# Reading a minibinder's interface with a HEPN domain

The target, from a gammaproteobacterial Apea-like HEPN domain-containing protein: MTASEWLDRSLNHEDPMDSFSSCWIGFNNLYNNYPSNSERSSIRNFVDANVTEGDAEEIINLHDTEIAYFMSQAVINLRNSERDTQIDINAYNESDSFIAKLKSILMIAYQVRCNLVHGGKSPSRERDVELCRYSWPFVAELVDRYA

The starting minibinder, 88 residues long: MSPSQAVLYLPFSILSEPIDPEEREKKVQQYLKEIQELIDSTDSEEAKALLRKAKELAKEAAKAKDDEEKIKIKHEIFAVRQKLKALQ

Let's begin with the site, which was mostly helical. The binder's first helix sat near target Leu62, while its fourth lay across target Leu11, Trp136 and Pro137, with the acidic Glu66 and Asp144 nearby. Every structure and outcome here came from computation, and none was measured. Each trial mutated the best binder so far, which we'll call the baseline.

## F12L

Phe12, in the binder's first helix, rested against target Leu62 and His63. The F12L variant was predicted to engage the target more strongly and became the baseline. Leu12 kept only Leu62, while binder Lys74 gained a hydrogen bond to His63, perhaps because removing the ring made room.

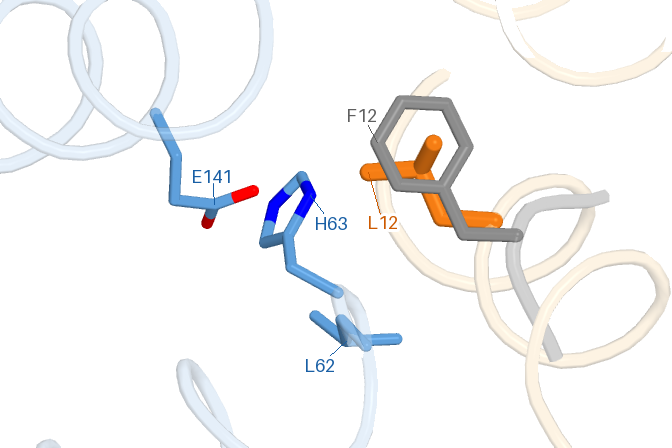
F12L beside target Leu62 and His63, with the old side chain gray, the new orange and target residues blue. Only one of the repeated predictions is pictured each time, with dashes for its possible hydrogen bonds; a bond that most other predictions lack is treated as absent in the text.

## S16Y

Ser16, in a binder loop, hydrogen-bonded to the backbone of target Leu62. The computed verdict on S16Y was weaker binding. Tyrosine touched target Asn61 and Leu62 but lost that bond, which probably needed serine's short reach.

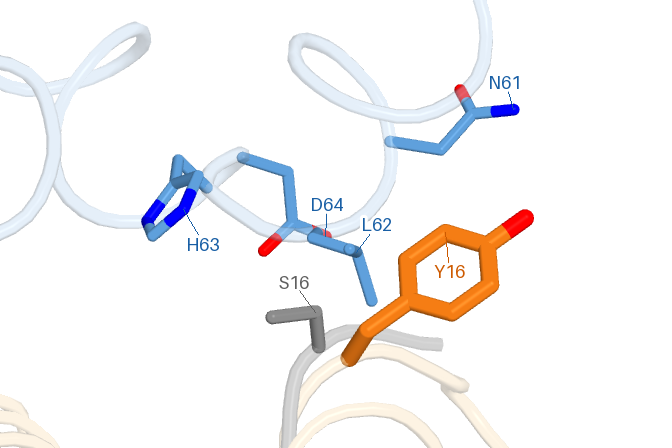
S16Y beside target Asn61 and Leu62.

## D67V/F78I

In the fourth helix, Asp67 touched target Thr65 and hydrogen-bonded to Tyr134, while Phe78 covered target Trp136, Ala140, Glu141 and Asp144. Consider D67V/F78I, which worsened predicted binding. Valine lost the hydrogen bond and isoleucine reached only Trp136. Either loss could have been responsible.

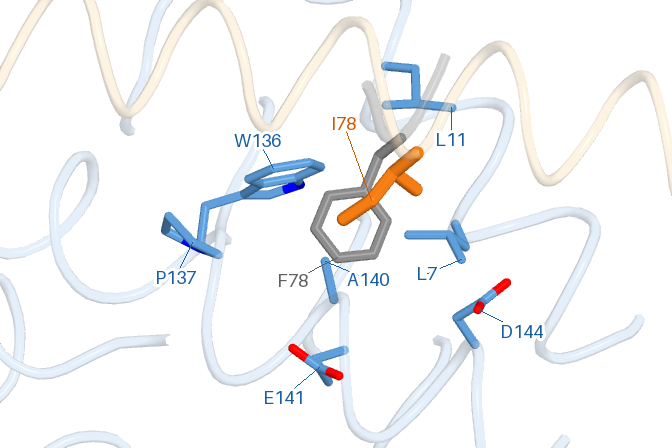
F78I near target Trp136, Ala140 and Glu141.

## D67P/H75R

This trial changed Asp67, still bonded to target Tyr134, together with His75, which lay on target Leu11 and Trp136. Modelling placed D67P/H75R above the baseline, and both mutations were carried forward.

Pro67 touched Tyr134. Arg75 kept histidine's contacts and added hydrogen bonds to target Ser19 and the backbone of Ser10, Leu11 and His13. Arginine's long reach and multiple donors plausibly suited that pocket, though this trial could not apportion credit.

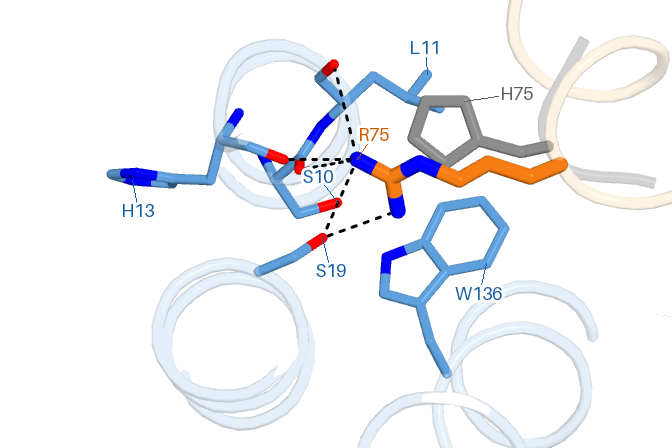
H75R among target Ser10, Leu11, His13, Ser19 and Trp136.

## R75L

Next, leucine replaced the arginine at the centre of those hydrogen bonds. The R75L change seemed to hurt predicted binding badly. Leu75 retained only target Trp136, suggesting that a hydrophobic contact could not replace the polar network.

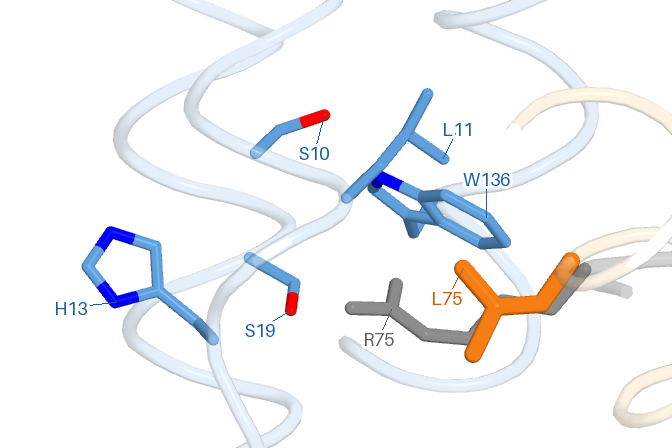
R75L near target Leu11, Ser19 and Trp136.

## Q82N

Farther along that helix, Gln82 leaned on target Leu7 and Leu11. The Q82N variant was predicted to bind less strongly than the baseline. Asparagine merely grazed target Ser4 and Asp8; one carbon shorter, it apparently could not reach the leucines.

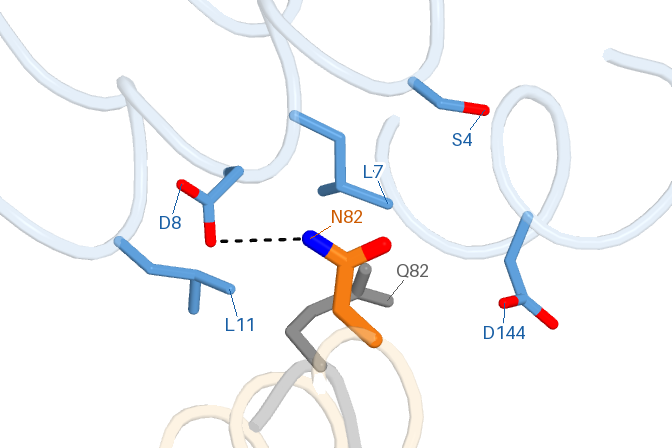
Q82N near target Ser4, Leu7, Asp8 and Leu11.

## A79S/Q82K

Binder Ala79 brushed target Leu11, near Gln82 on its two leucines. For A79S/Q82K, the modelled verdict was poorer binding. Ser79 still brushed Leu11, while Lys82 left the leucines to hydrogen-bond with target Ser4 and form a salt bridge with Asp8. Those polar links may not have repaid the lost packing, although serine could share the blame.

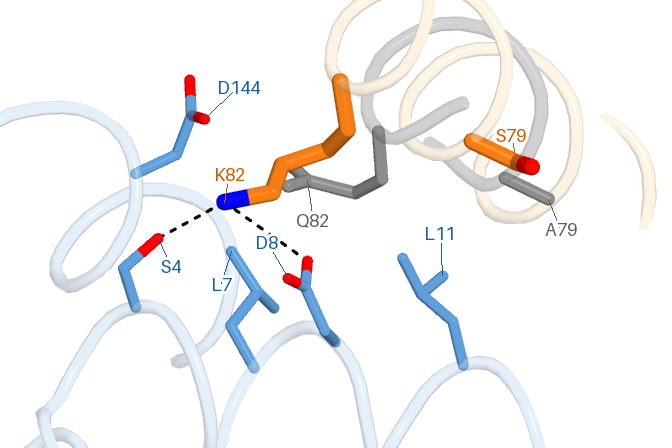
A79S/Q82K near target Ser4, Asp8 and Leu11.

## Y9K

Back in the first helix, Tyr9 hydrogen-bonded to target Asp144 and touched Arg145. Take Y9K, which left predicted binding about the same and was not kept. Lysine formed a salt bridge with target Glu58 instead, apparently an even trade.

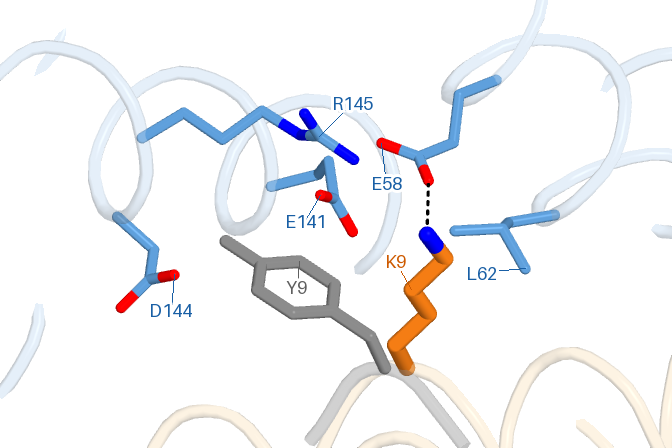
Y9K near target Glu58, Asp144 and Arg145.

## E17P

The backbone of Glu17, in the binder's loop, hydrogen-bonded to target Asp64. The prediction put E17P below the baseline. Proline touched Asp64 without that bond. Its lack of an amide hydrogen, or its rigidity, may explain the cost.

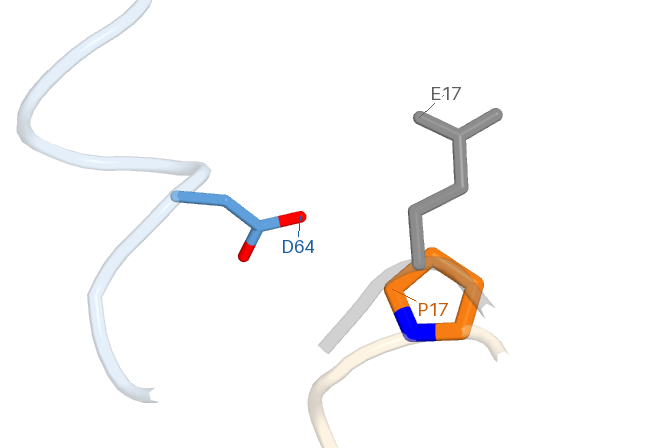
E17P beside target Asp64.

## F78D

We return to binder Phe78, then lying across target Trp136, Ala140 and Glu141. The F78D change hurt severely in the model. No reliable pose emerged, but a short acid would plausibly lose hydrophobic packing and repel target Glu141 and Asp144.

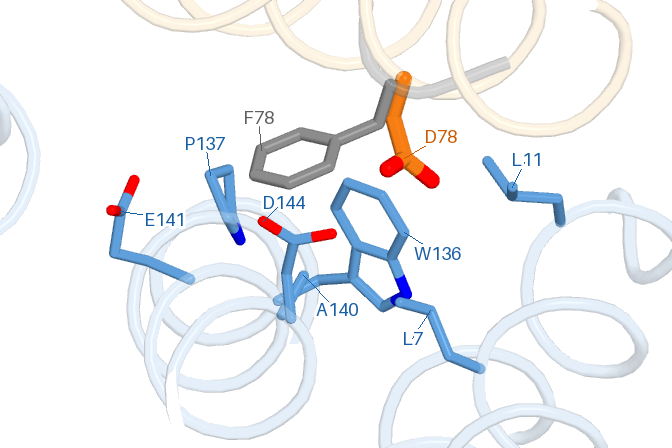
F78D laid onto the earlier design's pose, near target Trp136, Glu141 and Asp144.

## P11V

Pro11, in the binder's first helix, had no lasting contact with the target. Think of P11V as a predicted upgrade; it became the baseline. Valine made no steady contact either, and contacts elsewhere shifted both ways without explaining the gain. Removing proline may have steadied the helix.

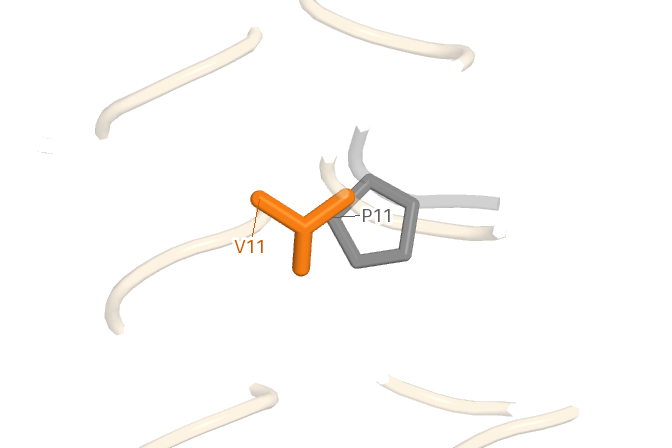
P11V, with no target residue close enough to draw.

## K74V

Lys74, in the fourth helix, formed a salt bridge with target Glu66, hydrogen-bonded to His63 and the Leu62 backbone, and lay against Pro137. The K74V variant was computed to bind far more weakly. It could not be placed with confidence, probably because valine lacked both the reach and the charge for those bonds.

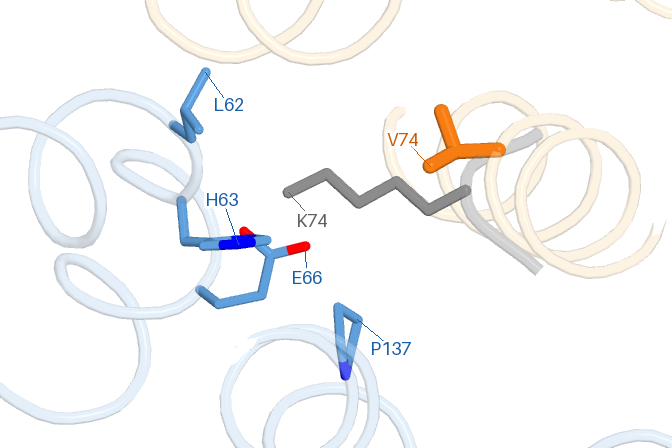
K74V laid onto the earlier design's pose, near target Leu62, His63, Glu66 and Pro137.

## Y9R

By now, binder Tyr9 touched target Leu62 and Glu141 and hydrogen-bonded to Arg145. The predicted verdict on Y9R was little change, so tyrosine stayed. Arginine paired with target Glu58 but approached the positive Arg145, so gains and losses may have cancelled.

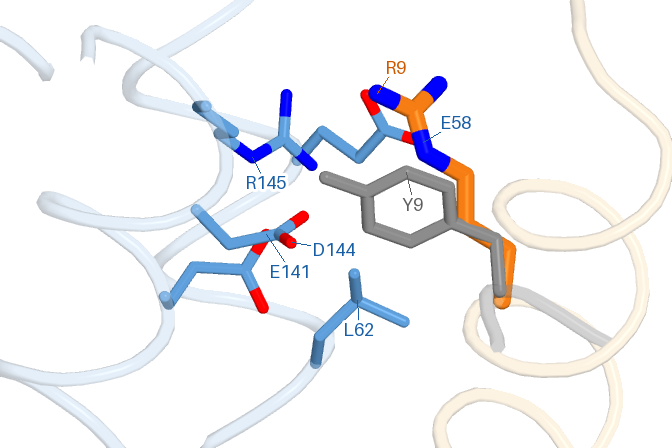
Y9R near target Glu58 and Arg145.

## F78M

In this baseline, binder Phe78 spanned target Leu11, Trp136, Ala140, Glu141 and Asp144. Consider F78M, which left modelled binding roughly unchanged and was not adopted. Methionine kept most of that footprint, exchanging Glu141 for target Leu7. Hydrophobic reach seemed to matter more than an aromatic ring.

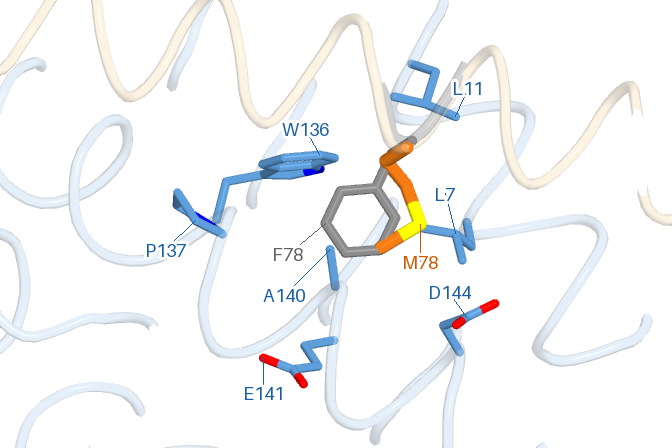
F78M among target Leu7, Leu11, Trp136 and Ala140.

## I71K

Ile71, also in the fourth helix, nestled against target Arg133, Tyr134 and Pro137. Computation placed I71K far below the baseline. The binder took a different pose, with Lys71 forming a salt bridge to target Glu14. The original patch probably disfavored a positive charge beside Arg133.

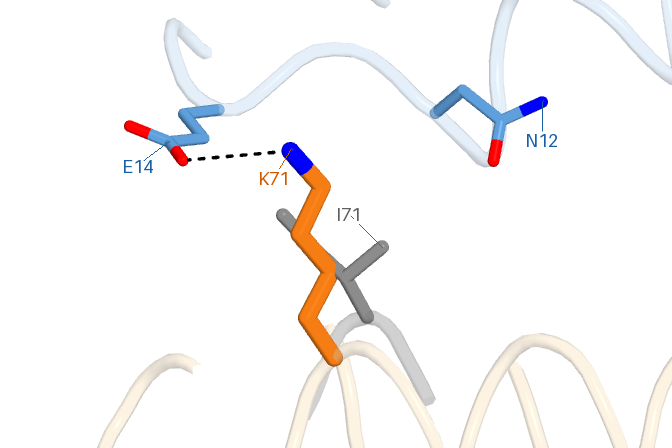
I71K near target Asn12 and Glu14, with the old binder laid onto the new pose.

## R81H

Binder Arg81 made a salt bridge with target Asp144. The R81H change seemed to do little to predicted binding, and arginine stayed. Histidine touched and hydrogen-bonded to Asp144, while binder Lys85 picked up a salt bridge to it, possibly compensating.

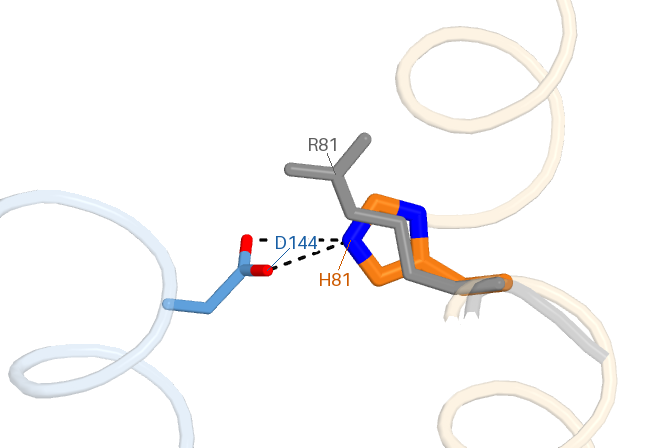
R81H beside target Asp144.

## E17N/R81A

The loop's Glu17 now lacked a steady partner, while Arg81 still paired with target Asp144. Think of E17N/R81A as a large predicted downgrade. The pose changed, with Asn17 grazing target Glu66 and Ala81 holding no lasting contact. Losing the Asp144 link was a plausible cause, but neither mutation was tested alone.

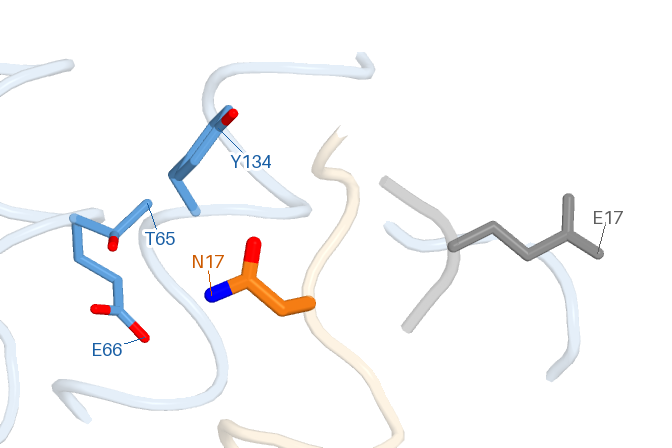
E17N near target Thr65, Glu66 and Tyr134, with the old binder laid onto the new pose.

## E68D

Early in the fourth helix, Glu68 formed a salt bridge with target Arg133, close to the like-charged Glu130. The E68D variant was predicted to bind about as strongly as the baseline and was not kept. Aspartate stayed near Glu130 and traded the bridge for a hydrogen bond to target Tyr134, perhaps of similar worth.

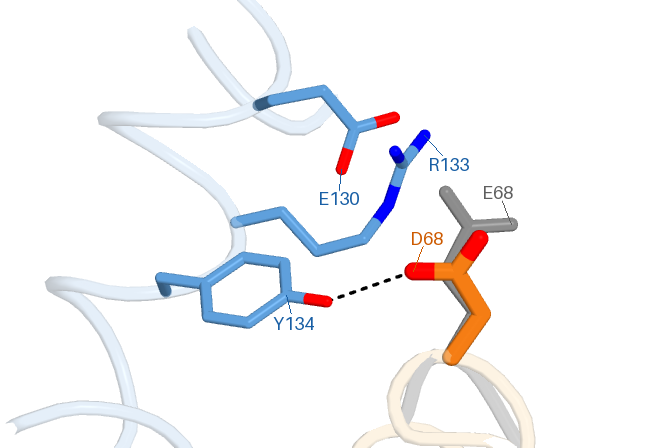
E68D near target Glu130, Arg133 and Tyr134.

## P11V/F12L/D67P/H75R together

The best design carried these four mutations and was predicted to bind far better than the start, with a confidently modelled interface.

Its sequence: MSPSQAVLYLVLSILSEPIDPEEREKKVQQYLKEIQELIDSTDSEEAKALLRKAKELAKEAAKAKDPEEKIKIKREIFAVRQKLKALQ

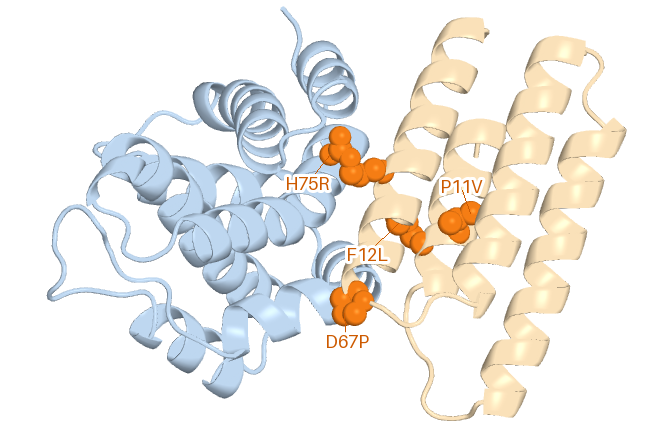
The whole final complex, with the target pale blue, the binder pale orange and side chains that differ from the start as orange spheres.

So what did this target want? The predictions favored an interface carried by the binder's fourth helix: nonpolar Ile71 against target Tyr134 and Pro137, Lys74 reaching target Glu66 and His63, Arg75 bonding to the target backbone around Leu11, and a large hydrophobic residue at 78, phenylalanine or methionine, over target Trp136.

Around that core, they favored binder Val11, Leu12, Ser16 and Gln82 and, less certainly, a hydrogen-bond donor at 81 for target Asp144. Binder positions 9 and 68 tolerated the substitutions tried, and Pro67 was never tested alone. The predictions argued against tyrosine at 16 or proline at 17, and most strongly against lysine at 71, aspartate at 78, shorter nonpolar side chains at 74 or 75, and the E17N/R81A pair.